The binder, a 68-residue minibinder, lay across a helix of its target, a DUF177 domain-containing protein from an Acholeplasmataceae bacterium, and reached onto the loops at either side. One loop was largely acidic, while the other presented a phenylalanine among basic residues.

Target sequence: MKWTLFELEKLNQIDETIHHYEVPDGYDDLLSITNIKVTGNVNTLPEGFEFILTVKADLLMACAYSAREVHVPLSFEMDLLFGNNEDADYELTNPLELDEIILGNILVEKPFRVIHPEEKNRKFEVEKEPHPAFAELADLVKEE

Starting binder sequence: SAERYARKLREFEDAFERQKESYREEVRRARGGRRAKLRARFLARLDEAFEQEPELAGERPRFRLYVQ

Predicted starting complex, target first:
Amino acid sequence: MKWTLFELEKLNQIDETIHHYEVPDGYDDLLSITNIKVTGNVNTLPEGFEFILTVKADLLMACAYSAREVHVPLSFEMDLLFGNNEDADYELTNPLELDEIILGNILVEKPFRVIHPEEKNRKFEVEKEPHPAFAELADLVKEE
Amino acid sequence: SAERYARKLREFEDAFERQKESYREEVRRARGGRRAKLRARFLARLDEAFEQEPELAGERPRFRLYVQ
């Protein structure tokens, strides 16, 4: 999602589908980001460009308790002002690229963690077998 | 138990630190009023996360202060 400023002056609507974004390192519980749909309007202003966007994405996340895959449909709005003054939301560059901003906002908007629906309806028990490295500690606490 | 509480808190802290990295990167990229909006969105996600973990409710004020 990238335009020269000349291209932006002619653009009035956005309707784009991005197949996927690569998940950054350090997000062990975020397995994929796919089917990113970006729709909205672009307004040319005297001092820059305004984007009024709706972002939808399909996240696949690992359950916090069981690591089972959980589908997380994400939908949010972004109203972004690009310009060279400090009142703008972002600095205006040529070409203007949205991919990093879209990905970054997806990562801010995603839930911190997810719980698979089957796990939400169960009482969690402390007796679950720990990782082998923690087995000695479990014995000291008398699990069961 | 104290051990179960400590594990839940550590897992929550790990999730918080991952999400905070995303928030920090976006704040660095943003200017003006966008930074305040990003903070509000991040705090909303934090509050939602605490709502899923009632046992950790006492920790919420500390985590909220850490968000600048």

All structures and effects on binding described here were computational predictions, not measurements. Each variant was built on the best design so far, called the parent.

## Variant 1: positions 31 and 52

Arg31 to Pro with Gln52 to Arg likely lost to the parent on binding by a wide margin. Arg31, in the loop between the binder's first two helices, had hydrogen-bonded to the backbone of target Gly83 and Asn85 and paired main chain to main chain with Asp89. Proline has neither the reach nor a backbone NH. Gln52 had only grazed target Arg113, which might repel an arginine. The variant could not be placed reliably, so these explanations remained inferences.

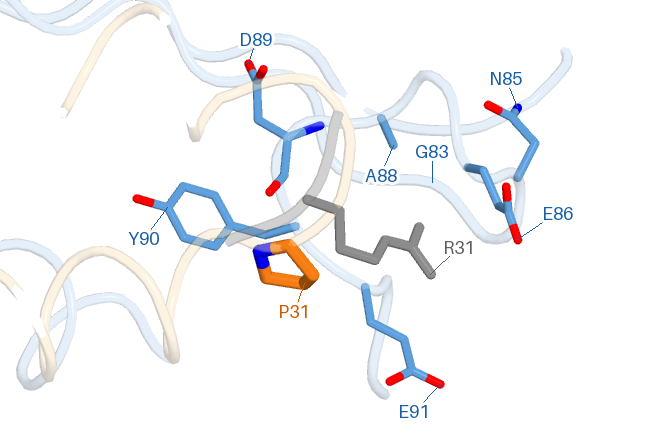
Arg31 to Pro near target Gly83, Asn85 and Asp89, overlaid on the parent's pose, with the old side chain gray, the new one orange and target residues blue. In every panel, a dashed line is a polar contact in that particular model; some don't hold up in repeat predictions, and the text doesn't count them.

## Variant 2: positions 31 and 49

The variant with Arg31 to Leu and Ala49 to Arg showed far poorer predicted binding, with no dependable pose. Leucine kept a normal backbone but offered no side-chain hydrogen bonds to the target's acidic loop. Ala49, on the second helix, had sat against target Phe112, where arginine may have been too bulky.

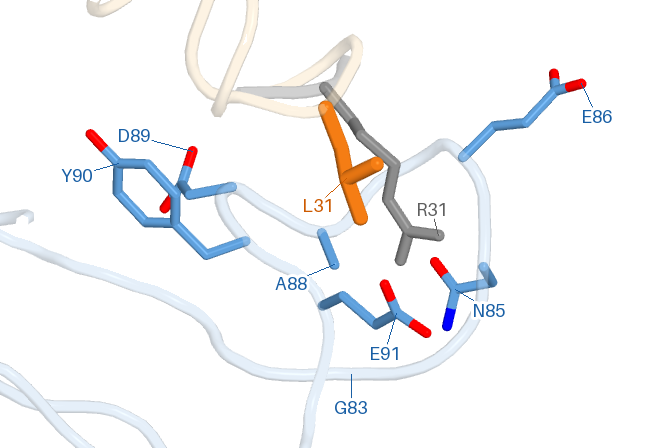
Arg31 to Leu beside target Gly83, Asn85, Asp89 and Glu91.

## Variant 3: positions 19 and 34

Gln19 to Ala with Arg34 to Lys was a probable severe impairment, leaving the binder's position uncertain. Gln19, on the first helix, had hydrogen-bonded to the backbone of target Leu107, Val108 and Lys110, which a methyl group cannot do. Arg34 had bonded to target Tyr90 and Asn105, and lysine preserved its charge but not its geometry.

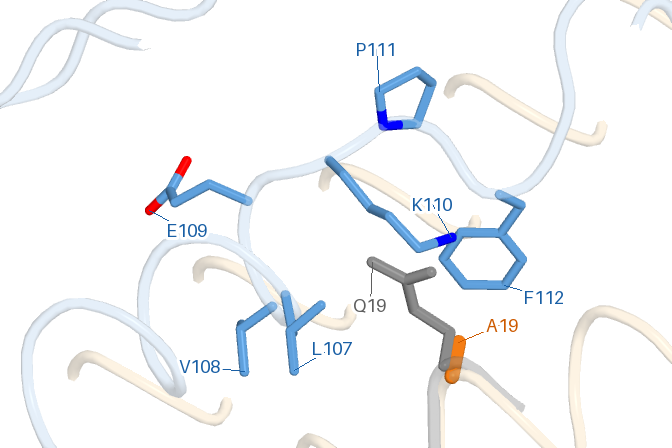
Gln19 to Ala near target Leu107, Val108 and Lys110, overlaid on the parent's pose.

## Variant 4: positions 14 and 53

All told, the variant with Asp14 to Arg and Glu53 to Val was predicted to bind more strongly. The contacts did not readily explain this. Glu53, just past the second helix, gave up a salt bridge with target Arg113 and a hydrogen bond to Tyr65, and valine only brushed them. Position 14 had no persistent contact before or after, though a more positive binder may have suited this acidic target.

Elsewhere, binder Glu26 came against target Tyr90, and binder Arg34 traded its hydrogen bond to Tyr90 for a backbone bond with Asp89. This variant became the parent.

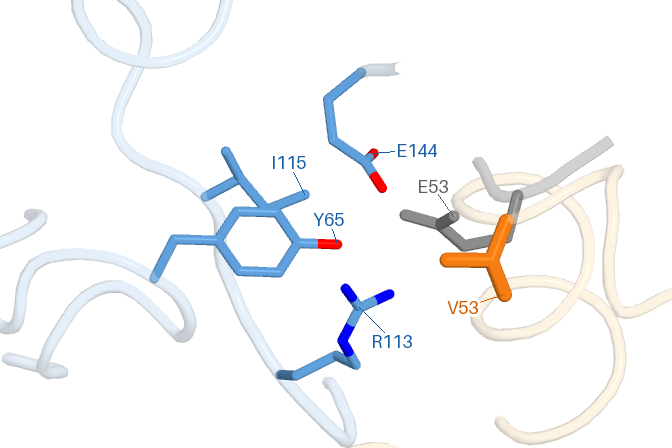
Glu53 to Val beside target Tyr65, Arg113 and Ile115.

## Variant 5: positions 34, 37 and 41

With Arg34 to Gln, Lys37 to Arg and Arg41 to Ile, all on the second helix, predicted affinity increased over the parent. Gln34 kept the arginine's contacts with target Leu80, Asp89 and Asn105 and restored the hydrogen bond to Tyr90. Lys37 had made no lasting contact, whereas Arg37 lay against target Met78, hydrogen-bonded to Asn105 and the Glu77 backbone, and formed a salt bridge with Glu109. Ile41 surrendered its predecessor's bridge to Glu109 but added nonpolar contact with Val108.

In effect, the charge facing Glu109 moved one helical turn and made room for a hydrophobic residue. That plausibly outweighed the loss of binder Gln19's bonds to the target's Val108 and Lys110 backbone, though no mutation could be credited alone. All three were carried forward into the new parent.

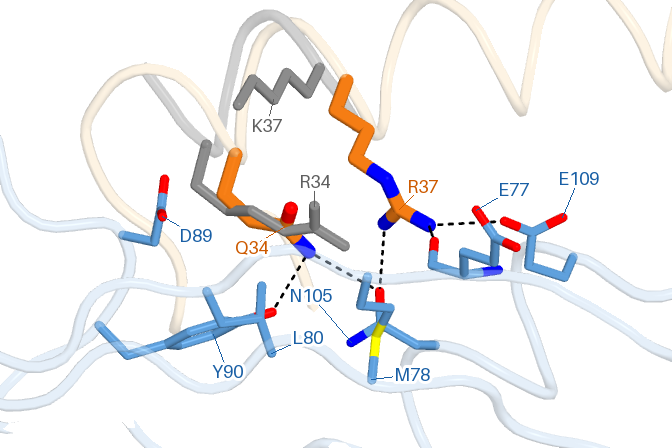
Arg34 to Gln and Lys37 to Arg among target Glu77, Met78, Tyr90, Asn105 and Glu109.

## Variant 6: positions 26, 37 and 52

Carrying Glu26 to His, Arg37 to Met and Gln52 to Met, the binder was expected to attach much less firmly. His26 still touched target Gly104 but lost the glutamate's hydrogen bond to Tyr90. Met37 retained none of the arginine's contacts, while Met52 rested on target Ile115 as glutamine had. The pose shifted, and the lost polar bonds seemed the likeliest cause.

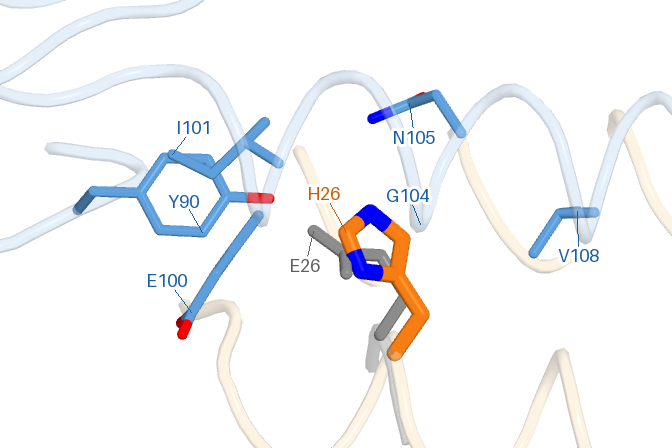
Glu26 to His near target Tyr90 and Gly104.

## Variant 7: positions 12, 30 and 55

Phe12 to Tyr, Ala30 to Met and Glu55 to Arg together likely lost heavily on binding, and no convincing complex emerged. Phe12 had leaned on target Arg113 and Ala30 on Tyr90, so larger side chains may have crowded either site. Glu55 had made no stable contact, and the cause stayed unresolved.

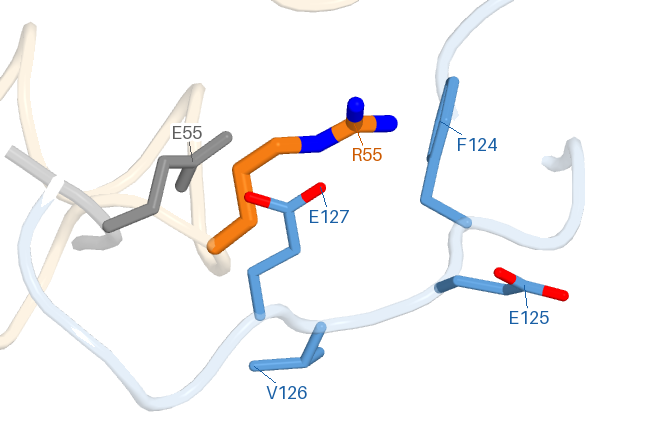
Glu55 to Arg with target Phe124, Glu125, Val126 and Glu127.

## Variant 8: positions 29 and 33

The variant with Arg29 to Gln and Gly33 to Leu showed much poorer computed binding and could not be positioned with confidence. Arg29, ending the first helix, had lain along target Tyr90 and Ile101 and paired with Glu100, a salt bridge that neutral glutamine cannot make. Gly33 had just skimmed target Asp89, and leucine there may have disturbed the start of the second helix.

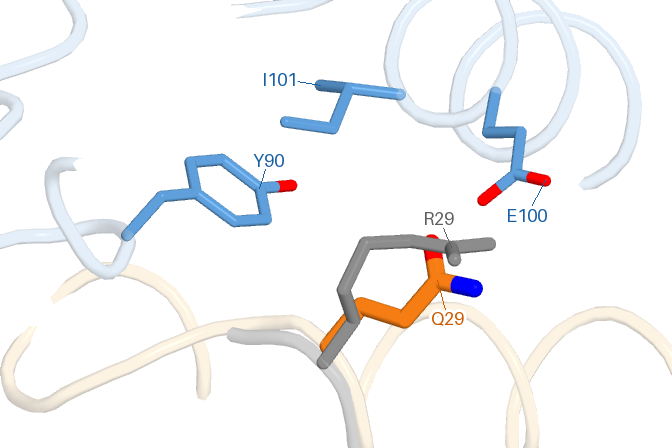
Arg29 to Gln near target Tyr90, Glu100 and Ile101, overlaid on the parent's pose.

## Variant 9: positions 31 and 37

Arg31 to Lys with Arg37 to Met was a probable major impairment, with no trustworthy pose. In this parent, Arg31 bonded to the backbone of target Gly83, Asn85 and Tyr90, a spread that suits a branched guanidinium group better than lysine's amine. Methionine again removed the polar group at 37, so the result could not show whether lysine alone was tolerable.

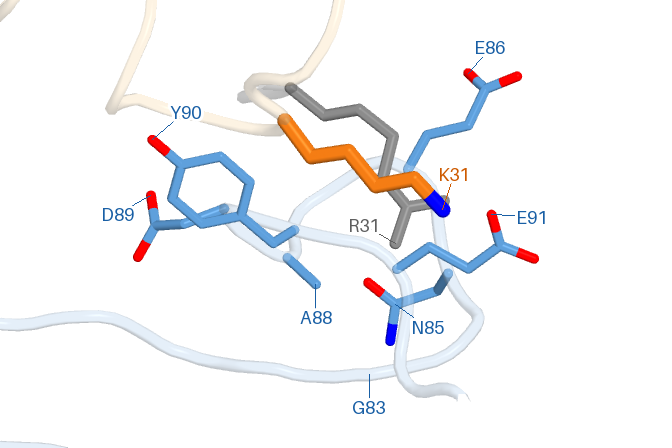
Arg31 to Lys near target Gly83, Asn85 and Tyr90, overlaid on the parent's pose.

## Variant 10: positions 11, 31 and 49

Overall, the variant with Glu11 to Lys, Arg31 to Trp and Ala49 to Val was predicted to bind far more weakly. Its placement was uncertain, but each mutation had a plausible cost. Lys11 reversed the charge that had paired with target Arg113, a rigid tryptophan was unlikely to reproduce Arg31's hydrogen bonds, and Val49 added branching beside target Phe112.

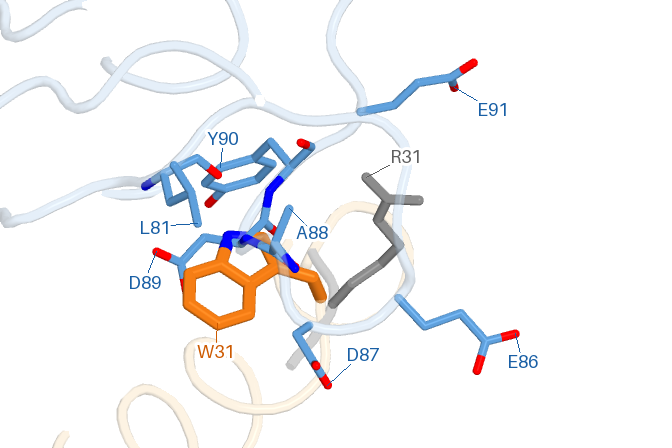
Arg31 to Trp near target Asp89, Tyr90 and Glu91, overlaid on the parent's pose.

## Variant 11: positions 32 and 52

With Gly32 to Pro and Gln52 to Glu, predicted affinity decreased relative to the parent. Glu52 exchanged contact with target Ile115 for salt bridges to Arg113 and Lys120, while Pro32 lost glycine's faint touch on the acidic loop. Binder Gln19 regained its bonds to the target backbone, but Gln34 lost its backbone bond with target Asp89, and Glu26 drew away from target Tyr90. Proline may have distorted the binder's loop, and the new salt bridges evidently did not compensate.

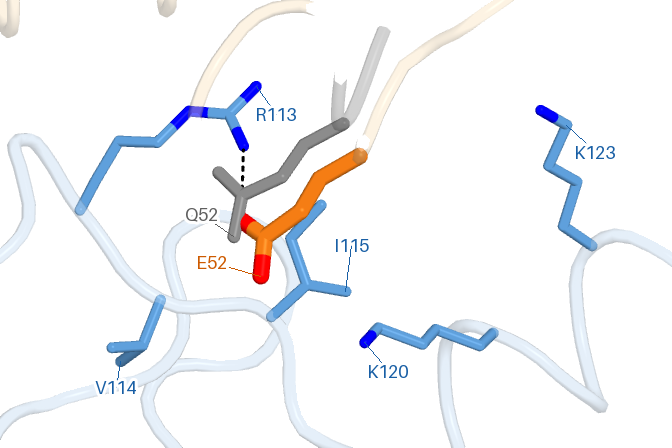
Gln52 to Glu beside target Arg113, Ile115 and Lys120.

## Variant 12: positions 22, 29 and 49

Bearing Ser22 to Ala, Arg29 to Gln and Ala49 to Met, the binder was expected to hold far less firmly, and it found no reliable pose. The mutations removed the hydroxyl that had bonded to target Tyr27, took away the charge facing Glu100, and added bulk against Phe112. The last two echoed earlier losses, again without being isolated.

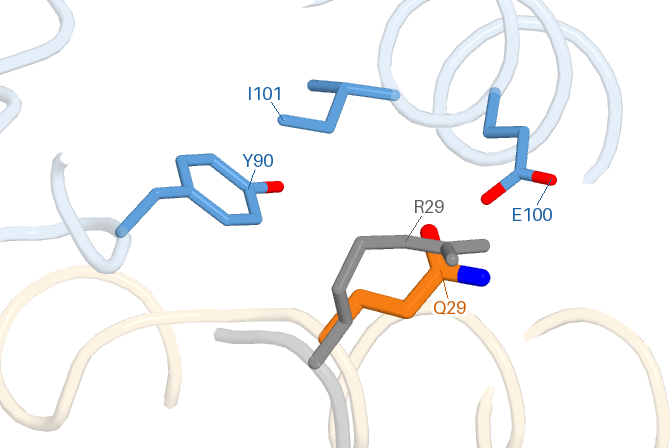
Arg29 to Gln with target Tyr90, Glu100 and Ile101, overlaid on the parent's pose.

## Variant 13: positions 37 and 45

Arg37 to Leu with Arg45 to Tyr likely fell far behind the parent on binding, with the pose left in doubt. Both arginines had formed salt bridges with target Glu109, and Arg45 had also bonded to its backbone and flanked Phe112. Tyrosine might still have met the ring, but the glutamate presumably went without a partner.

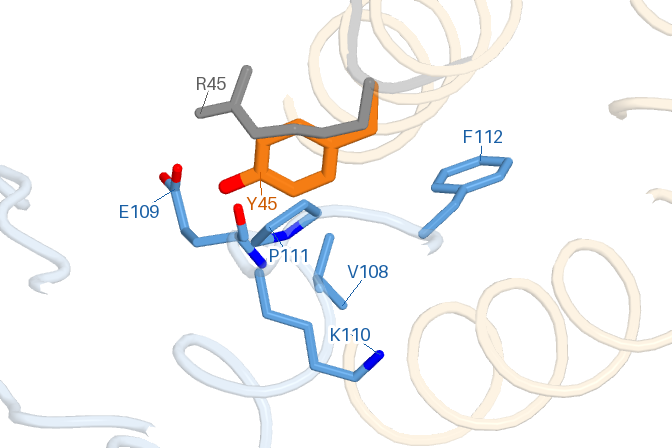
Arg45 to Tyr near target Glu109 and Phe112, overlaid on the parent's pose.

## Variant 14: positions 11 and 19

The variant with Glu11 to Arg and Gln19 to Ala showed much poorer modelled binding and no well-defined complex. Arg11 put a like charge opposite target Arg113. Ala19 lacked the amide that had bonded to target Lys110 and the Leu107 backbone. Either could have been responsible.

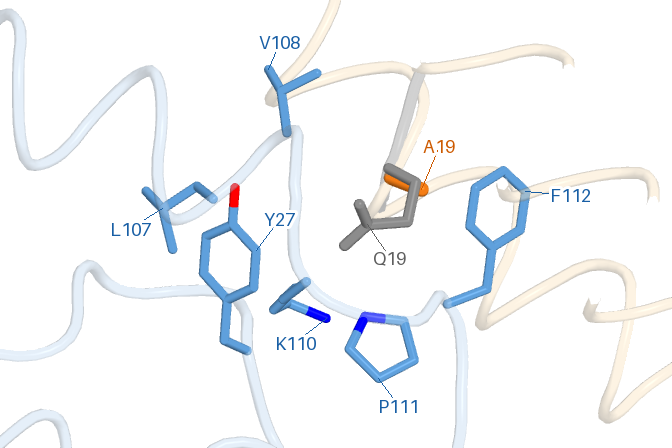
Gln19 to Ala near target Leu107, Lys110 and Phe112, overlaid on the parent's pose.

## Variant 15: positions 16, 41 and 49

Phe16 to Leu, Ile41 to Met and Ala49 to Arg amounted to a probable large impairment, without a credible pose. Phe16 had only grazed target Phe112 but may have supported the binder's own fold, and flexible methionine may have fitted Val108 less well than isoleucine. Once more, a larger residue at 49 accompanied a steep predicted loss.

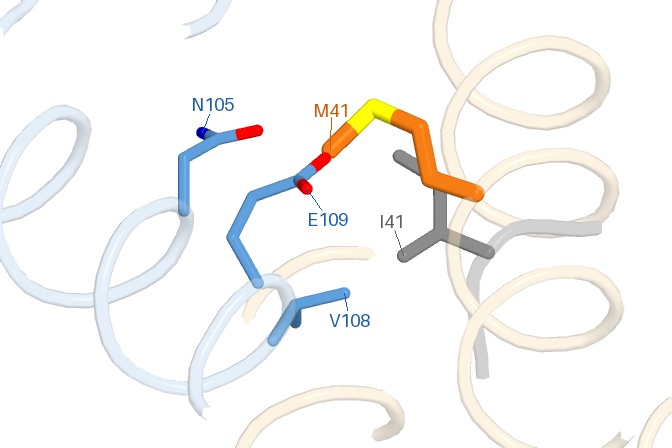
Ile41 to Met beside target Asn105, Val108 and Glu109.

## Variant 16: positions 15, 26 and 46

Taken together, Ala15 to Phe, Glu26 to Thr and Leu46 to Val were predicted to weaken binding greatly. Phe15 left target Phe112 and touched Asp29 while staying against Arg113, and binder Glu11 lost its bridge to that arginine. Thr26 bonded to the backbone of target Gly104 and met Val108, but no longer reached Tyr90. Val46 still contacted Phe112. Crowding at 15 and the lost Tyr90 bond were both plausible causes.

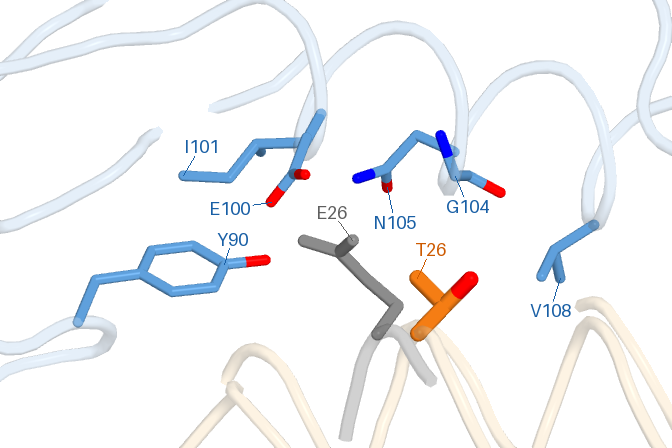
Glu26 to Thr near target Tyr90, Gly104 and Val108.

## Variant 17: positions 22 and 52

With Ser22 to Ala and Gln52 to Ile, predicted affinity roughly matched the parent's. Ala22 lost the hydrogen bond to target Tyr27 but nestled against that ring and Leu107, and Ile52 kept the contact with Ile115. Binder Arg45 lost its bridge to target Glu109 and gained contact with Lys110 and Pro111. The serine hydroxyl seemed dispensable, making it an unlikely sole cause in variant 12. The parent was retained.

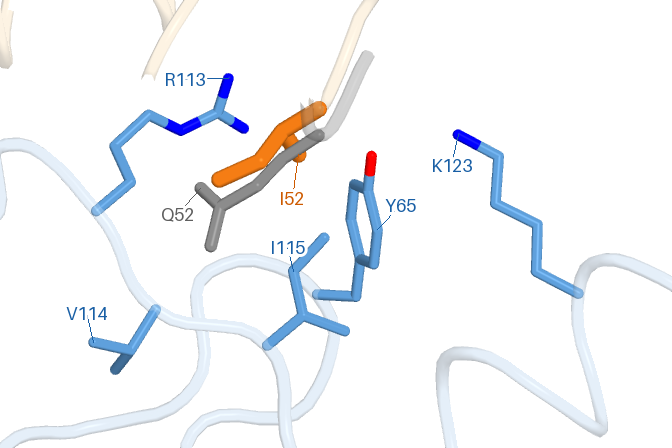
Gln52 to Ile beside target Arg113, Val114 and Ile115.

## Variant 18: positions 31 and 34

Carrying Arg31 to Asp and Gln34 to Glu, the binder was expected to attach much more loosely, and its placement became unreliable. Both mutations brought negative charge toward the target's loop bearing Glu86, Asp87, Asp89 and Glu91. They also removed side-chain hydrogen-bond donors, so repulsion and lost bonds may have acted together.

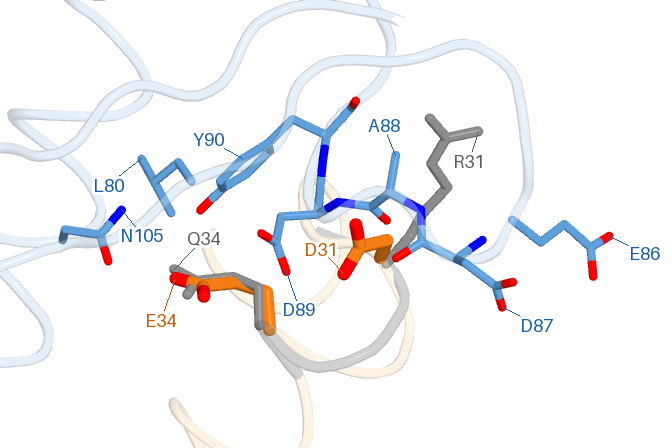
Arg31 to Asp and Gln34 to Glu near target Asp89, Tyr90 and Asn105, overlaid on the parent's pose.

## Variant 19: positions 29, 31 and 38

Arg29 to Glu, Arg31 to Met and Leu38 to Ala likely lost badly to the parent on binding, giving no secure pose. Glu29 would have faced a like charge in target Glu100, Met31 lacked donors for the acidic loop's backbone, and Ala38 was probably too short to cover Val108 as leucine had.

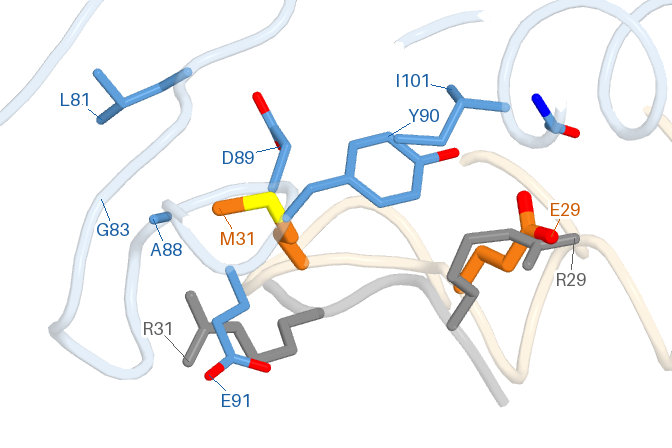
Arg31 to Met and Arg29 to Glu near target Gly83, Tyr90 and Glu100, overlaid on the parent's pose.

## The final design

The best design was variant 5, carrying Asp14 to Arg, Arg34 to Gln, Lys37 to Arg, Arg41 to Ile and Glu53 to Val. It was predicted to bind far better than the start, with a confidently modelled interface in which Arg14 also formed a salt bridge with target Asp28.

Final binder sequence: SAERYARKLREFERAFERQKESYREEVRRARGGQRARLRAIFLARLDEAFEQVPELAGERPRFRLYVQ

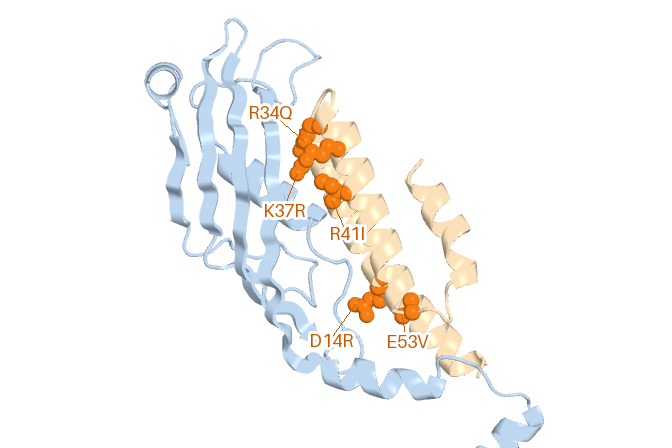
The final complex, with the target pale blue, the binder pale orange and side chains that differ from the start as orange spheres.

## What the target wanted

The predictions favored positive charge and hydrogen-bond donors against the target's acidic surface: Arg31 at the Gly83 to Glu91 loop, Arg29 at Glu100, and Arg37 and Arg45 at Glu109. Target Arg113 was met by an opposite charge, binder Glu11. Neutral amides suited binder positions 19 and 34, bonding near the end of the target's helix and to Tyr90 and Asn105 respectively, while binder Glu26 also engaged Tyr90.

Nonpolar contact centered on target Val108, covered by binder Leu38 and Ile41, and on target Phe112, surrounded by binder Ala15, Phe42, Leu46 and Ala49. Binder positions 22 and 52 tolerated alanine and isoleucine.

The predictions argued against replacing Arg29, Arg31, Arg37 or Gln19, enlarging Ala15 or Ala49, putting proline in the binder's connecting loop, or setting like charges face to face. Because every variant combined mutations, these preferences were inferred, and were best supported where losses recurred at the same position.